Nanobody Variants Against a DUF1801 Protein

A tryptophan, flanked in sequence by two aspartates on one side and a histidine on the other, marks the site on our target, a DUF1801 domain-containing protein from Flavobacteriales. The binder is a 115-residue nanobody (VHH). Nothing here was measured: all structures and effects on binding are computed predictions.

Target sequence: MNFELEKQWRALQKKLGEKIGETPEINSILFVIGLQELNIEFNKLTKDQKVEVMHIGLCVIFTPQGYYKPIGRDQDGWIHFDTVKKFPKLDADEQEEIIKEAIVEYYEA

Starting nanobody: QLQLVESGGGLVQAGGSMRLSCAASRNIAYNEVGWHRQAPGKQRELVAKILLARTYYADSVKGRFTISRDNTKNTVYLQMNSLKVEDTAVYYCAAFEMSTLETYWGQGTQVTVSS

In silico complex, binder last:
């Protein structure tokens, strides 16, 4: 367990929670990041589109680490990414940590 | 632990059509699935990809290729129309799982377009 990362994570959750009215989990934060990248309104999205938005959020936070690069927008204006390098084989705790670290870095940049 | 098996490749004349299939060993409804291709001596390139209903196409195939999925069969398709000699390549299916950050690749299927 990375205690410094967990401290940073809880602080970020608290800060974002004050704006949202509840403590957000990883997927909620990825969704918010994806909405910001697309500059679209939350209330017009289908359930499937919300998953698509979360995926964009994931790509955005991992672009600075070199895992993704943007490759253009489709006819609806949604941004797409291509994989630059593979993620290493990770267990569940490591997957969570790498995502949390990327999110923390996204908000600190 | 996700296996992908491509099929449907072969020899086709320029201007012809072909449909590739990517059959998955388990549910891929929430995976981003892409078709990539690699011609001899060239780097592998993205051709098309799909996540749920949202699709993206490389410029070289727009209007000629269509990606689709049938979740009841855990299968993603690539319909290739108006084929050109330059479309000759090994076509690979890849699936990305967001919850694990894992990417799974198939072994590829050869597509050869003759003039």
């Amino acid at each position: 367990m990375n205690f410094e990362l967990e401290k940073q994570w809880r602080a970020l959750q608290k800060k974002l929670g004050e704006k949202i009215g509840e403590t957000p989990e990883i997927n909620s934060i990825l969704f918010v990041i994806g909405l910001q990248e697309l500059n679209i309104e939350f209330n017009k999205l289908t359930k499937d589109q919300k998953v698509e938005v979360m995926h964009i959020g994931l790509c955005v936070i991992f672009t600075p680490q070199g895992y993704y690069k943007p490759i253009g927008r489709d006819q609806d204006g949604w941004i797409h990414f291509d994989t630059v390098k593979k993620f290493p084989k990770l267990d569940a705790d490591e997957q969570e940590e790498i995502i949390k670290e990327a999110i923390v870095e996204y908000y600190e940049a | 632990q996700l296996q992908l098996v491509e099929s449907g490749g072969g020899l086709v004349q320029a201007g012809g059509s072909m449909r590739l299939s990517c059959a998955a060993s388990r549910n891929i409804a929430y995976n981003e699935v892409g078709w990539h291709r690699q011609a001899p001596g060239k780097q592998r390139e993205l051709v098309a990809k799909i996540l749920l209903a949202r699709t993206y196409y490389a410029d070289s195939v727009k209007g000629r290729f269509t990606i689709s999925r049938d979740n009841t069969k855990n299968t993603v398709y690539l319909q290739m129309n108006s084929l050109k000699v330059e479309d000759t390549a090994v076509y690979y299916c890849a699936a990305f799982e967001m919850s694990t950050l894992e990417t799974y690749w198939g072994q590829g299927t050869q597509v050869t377009v003759s003039s």

Numbering runs sequentially along each chain and follows no antibody scheme. All changes are made in the nanobody.

1. Would alanine in place of Tyr56 be a gain or a loss for binding, relative to the starting design? A large predicted loss. In CDR2, Tyr56 lies against the target's Ile71 and His80 and hydrogen-bonds to the Ile71 backbone. Alanine has neither ring nor hydroxyl, which probably explains why no reliable complex emerges.

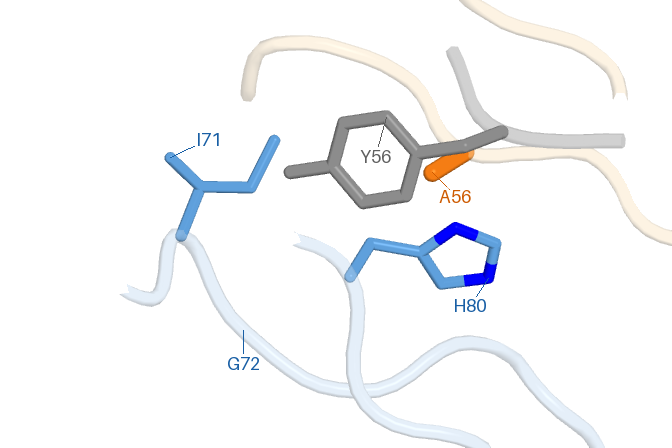
Alanine in place of Tyr56 beside target Ile71, Gly72 and His80, with the old side chain gray, the new one orange and target residues blue. The close-ups each come from a single predicted structure, whose polar contacts are dashed; the discussion ignores those that don't recur across predictions.

2. Is serine in place of Thr100 an improvement or a regression? Neither; predicted binding is on par, and the starting design stays. This CDR3 residue hydrogen-bonds to the target's Gln95 through its backbone in both versions, so threonine's methyl group seems dispensable.

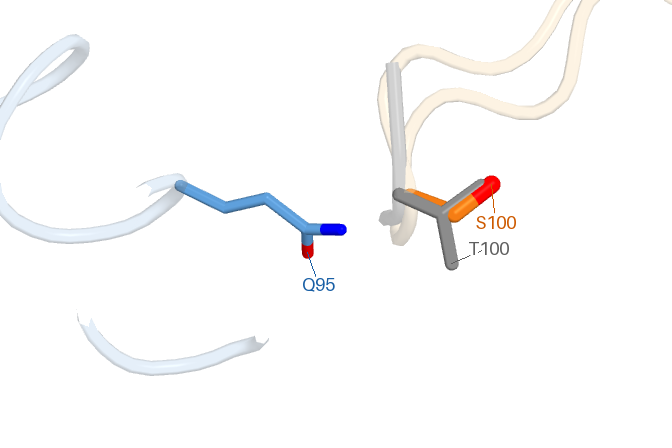
Serine in place of Thr100, with target Gln95.

3. How does binding shift, if at all, with tyrosine in place of Glu32, phenylalanine in place of Tyr56 and alanine in place of Ser99? The prediction shifts sharply downward, leaving no dependable binding arrangement. Glu32 and Ser99 only graze the target's His55 and Gln95, respectively. Phenylalanine keeps the ring at 56 but lacks the hydroxyl to bond with target Ile71, a plausible cause that this triple change cannot isolate.

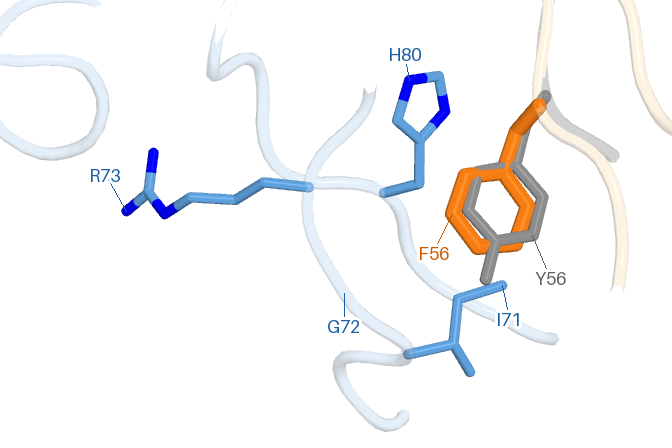
Phenylalanine in place of Tyr56, with target Ile71, Gly72, Arg73 and His80.

4. Does a variant with histidine in place of Leu52, isoleucine in place of Arg54 and tyrosine in place of Thr100 bind more tightly or more loosely? Far more loosely, by prediction, and its placement is uncertain. Leu52 normally rests on the target's Asp48, Val51 and Glu52. Arg54 lies against target Trp78 and His80 and forms salt bridges with Glu52, Asp74 and Asp76. Isoleucine cannot pair with those acids, although the other changes may share the blame.

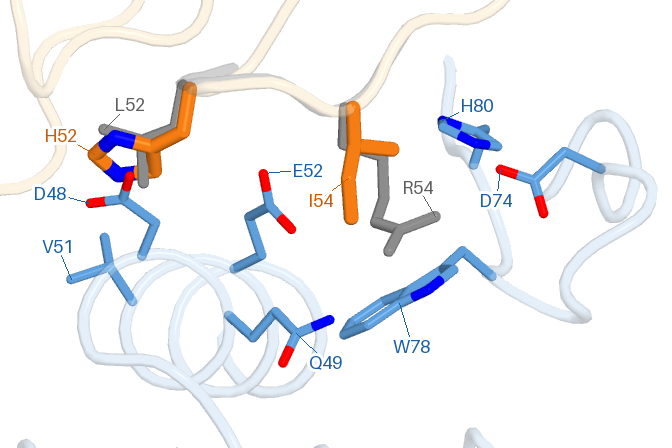
Isoleucine in place of Arg54 and histidine in place of Leu52, with target Asp48, Val51, Glu52, Asp74, Trp78 and His80.

5. Would serine in place of Ala53 be a gain or a loss? A predicted gain, making this the best design so far. Both residues merely brush the target's Glu52. A small hydroxyl may suit these acidic surroundings, but the contacts show no clear cause.

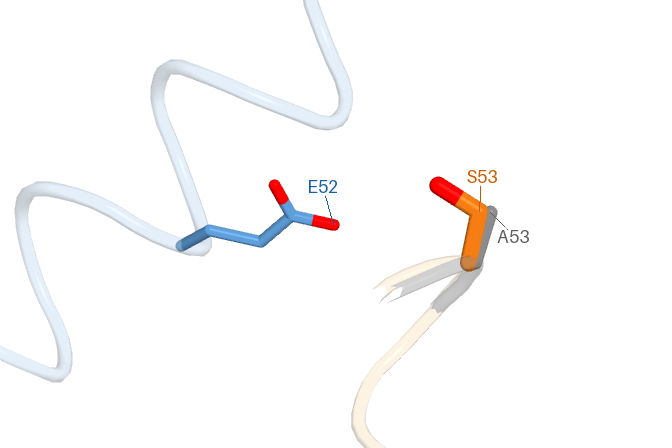
Serine in place of Ala53, with target Glu52.

6. Are glutamine in place of Leu51, asparagine in place of Leu52 and glycine in place of Ser53 together an improvement or a regression? Neither; computed binding is about level, and the changes are dropped. Gln51 adds a hydrogen bond to target His55, and Asn52 adds one to target Glu52. However, nanobody positions 30 and 52 leave target Val51, and Arg54 and Thr100 lose some contact. The polar gains may offset the lost packing.

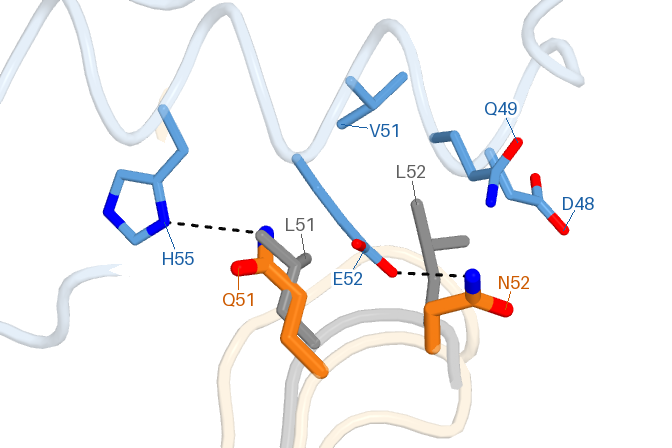
Asparagine in place of Leu52 and glutamine in place of Leu51, with target Asp48, Val51, Glu52 and His55.

7. How does binding shift, if at all, with histidine in place of Arg54? Steeply downward in the model, with no trustworthy complex. Histidine is shorter and mostly uncharged, so it probably cannot replace arginine's salt bridges to the target's Glu52, Asp74 and Asp76.

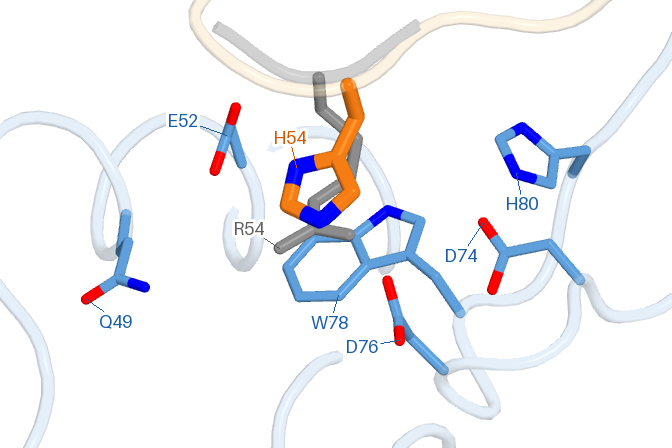
Histidine in place of Arg54, with target Glu52, Asp74, Asp76, Trp78 and His80.

8. Is binding tighter or looser with isoleucine in place of Leu51, phenylalanine in place of Leu52 and leucine in place of Phe96? Neither; the variant is expected to bind about as well, and is not kept. Phe52 retains leucine's partners, while Ile51 loses target His55. Leu96 gives up the ring's contacts with target His55, Leu58 and Phe87. New contacts elsewhere, including a hydrogen bond from nanobody Lys49 to target His80, may compensate.

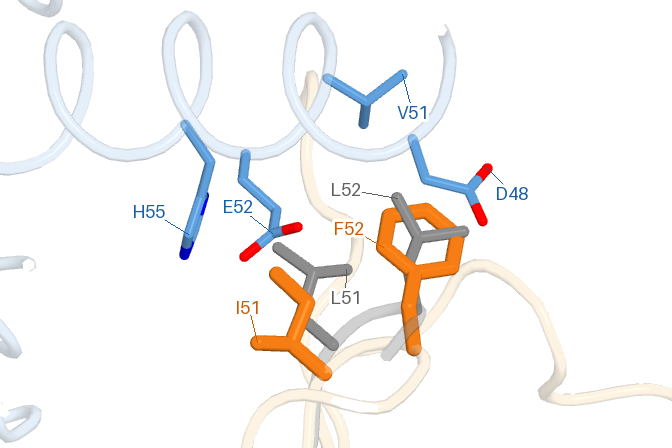
Phenylalanine in place of Leu52 and isoleucine in place of Leu51, with target Asp48, Val51, Glu52 and His55.

9. Would alanine in place of Arg54 be a gain or a loss? A heavy predicted loss, and the nanobody finds no convincing position. A methyl group offers no charge for the target's three acids and little surface for its Trp78 and His80. Together with the histidine result, this suggests that both reach and charge matter.

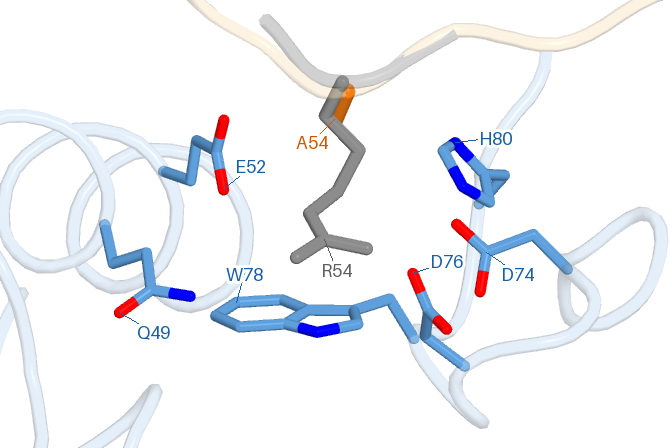
Alanine in place of Arg54, with target Glu52, Asp74, Asp76, Trp78 and His80.

10. Is arginine in place of Tyr56 an improvement or a regression? A predicted regression. Arginine still touches target Ile71 and gains a salt bridge to target Asp82, but loses the hydrogen bond to the Ile71 backbone and the contact with target His80. The new charge pair apparently cannot repay the loss of tyrosine's fit.

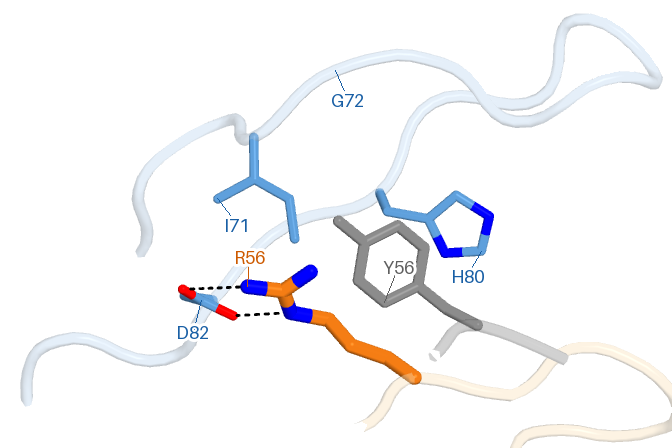
Arginine in place of Tyr56, with target Ile71, Gly72, His80 and Asp82.

11. How does binding shift, if at all, with tryptophan in place of Tyr30, aspartate in place of Ser53 and valine in place of Leu101? Far downward, as computed, with the new contacts too uncertain to read. Valine may fall short of the target's Leu58, Phe62, Phe87 and Ile99, which Leu101 reaches. Aspartate could repel target Glu52, and tryptophan could crowd target Val51, the partner of Tyr30. These possibilities cannot be separated here.

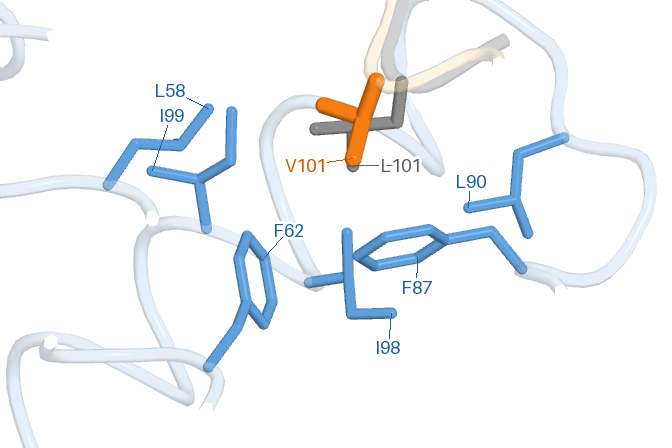
Valine in place of Leu101, with target Leu58, Phe62, Phe87 and Ile99.

12. Does arginine in place of Ser53 make binding tighter or looser? Looser, the model predicts. Like serine, arginine only skims target Glu52, and it forms no salt bridge. Nanobody Lys49 gains contact with target His80 while Thr100 loses its packing against target Gln95, which does not clearly explain the decline.

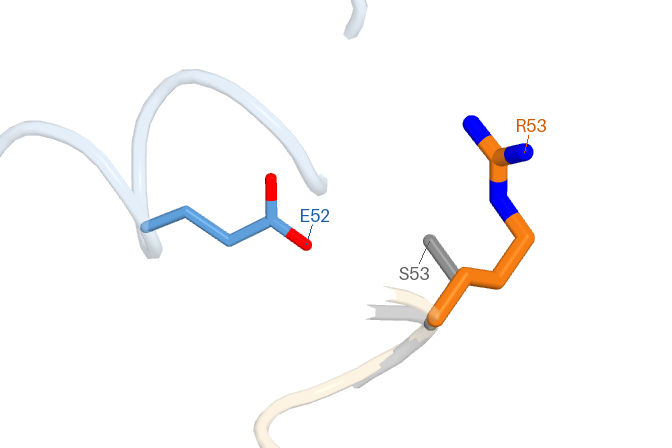
Arginine in place of Ser53, with target Glu52.

13. Would leucine in place of Tyr30, alanine in place of Leu52 and serine in place of Thr100 be a gain or a loss? A predicted gain, and all three join Ser53 in the best design so far. Leu30 keeps the contact with target Val51; Ala52 loses it, but nanobody Leu51 picks it up. The backbones of Ser53 and Arg54 gain hydrogen bonds to target Glu52, perhaps because a smaller neighbor lets CDR2 settle closer. Ser100 keeps its bond to target Gln95 and was neutral alone, but no single change can be credited.

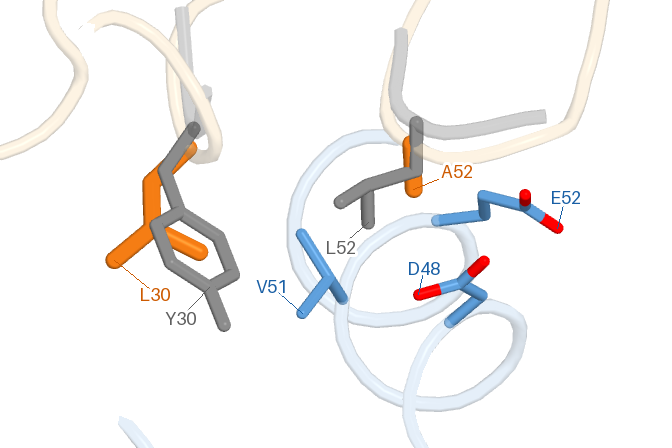
Alanine in place of Leu52 and leucine in place of Tyr30, with target Asp48, Val51 and Glu52.

14. Is histidine in place of Phe96 an improvement or a regression? A predicted improvement, and it is carried forward. Phenylalanine lies against the target's His55, Leu58 and Phe87, whereas histidine meets target Tyr68 and hydrogen-bonds to it. Nanobody Glu32 also gains a hydrogen bond to target His55. These polar pairings seem to outweigh the lost hydrophobic contact.

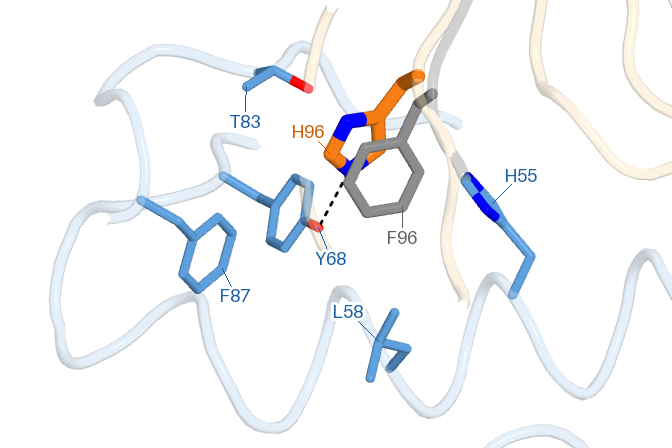
Histidine in place of Phe96, with target His55, Leu58, Tyr68, Thr83 and Phe87.

15. How does binding shift, if at all, with isoleucine in place of Arg54, arginine in place of Tyr56 and phenylalanine in place of Glu102? Predicted binding falls a long way, and no credible interface remains. Glu102 hardly reaches target Lys89, so the likelier causes are losing Arg54's salt bridges and Tyr56's bond to target Ile71. Changing either of those residues alone has already been costly.

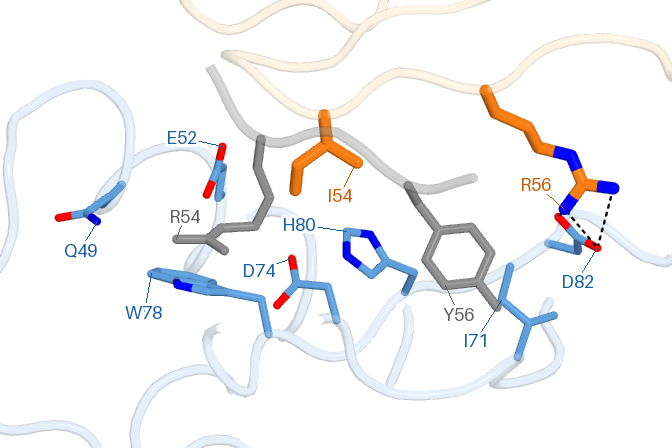
Isoleucine in place of Arg54 and arginine in place of Tyr56, with target Glu52, Ile71, Asp74, Trp78, His80 and Asp82.

16. Is binding tighter or looser with methionine in place of Leu51, tyrosine in place of Arg54 and histidine in place of Ser100? Much looser in the prediction, which cannot place the nanobody reliably. Leu51's contacts with target Val51, Glu52 and His55 may suffer, as may Ser100's bond to target Gln95. The leading suspect, though not isolated here, is uncharged tyrosine facing the acids that Arg54 paired with.

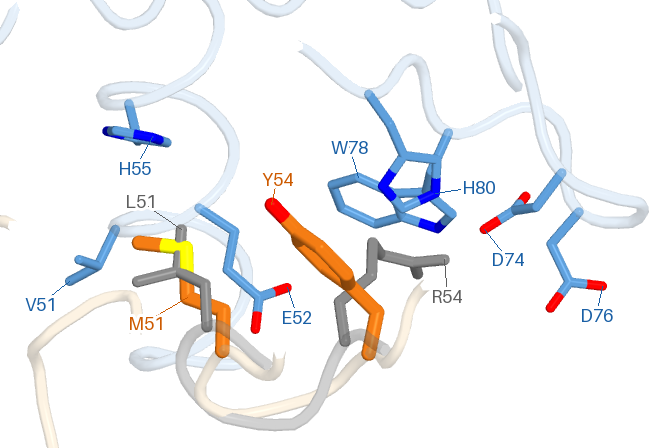
Tyrosine in place of Arg54 and methionine in place of Leu51, with target Val51, Glu52, His55, Asp74, Asp76, Trp78 and His80.

The best design overall is variant 14, which carries Leu30, Ala52, Ser53, His96 and Ser100. It is predicted to bind far better than the start, and its interface is modelled with confidence.

Final nanobody: QLQLVESGGGLVQAGGSMRLSCAASRNIALNEVGWHRQAPGKQRELVAKILASRTYYADSVKGRFTISRDNTKNTVYLQMNSLKVEDTAVYYCAAHEMSSLETYWGQGTQVTVSS

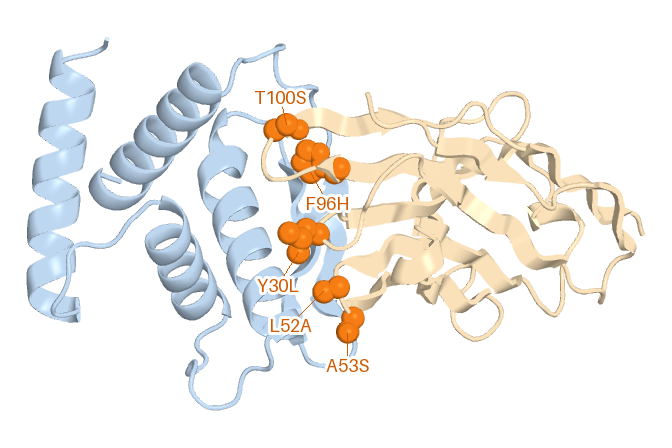
The final complex, with the target pale blue, the nanobody pale orange and side chains that differ from the start as orange spheres.

The predictions favor two anchors in CDR2. Arginine at 54 supplies a long, positive side chain for the target's Glu52, Asp74 and Asp76, beside its Trp78. Tyrosine at 56 supplies a ring for target Ile71 and His80 and a hydroxyl for the Ile71 backbone. In CDR3, the best design keeps Met98 against target His55 and Leu58, and Leu101 against target Leu58, Phe62 and Phe87, though neither hydrophobic residue was tested alone.

Around these anchors, the predictions favor histidine at 96 for target Tyr68 and serine at 53, which in the final model hydrogen-bonds to target Asp48 and Glu52. Leu30, Ala52 and Ser100 are favored as a set. The changes to avoid are replacing Arg54 or Tyr56, which lowers predicted binding in every variant tried, and putting arginine at 53, where a nearby acid proves no guarantee of a salt bridge.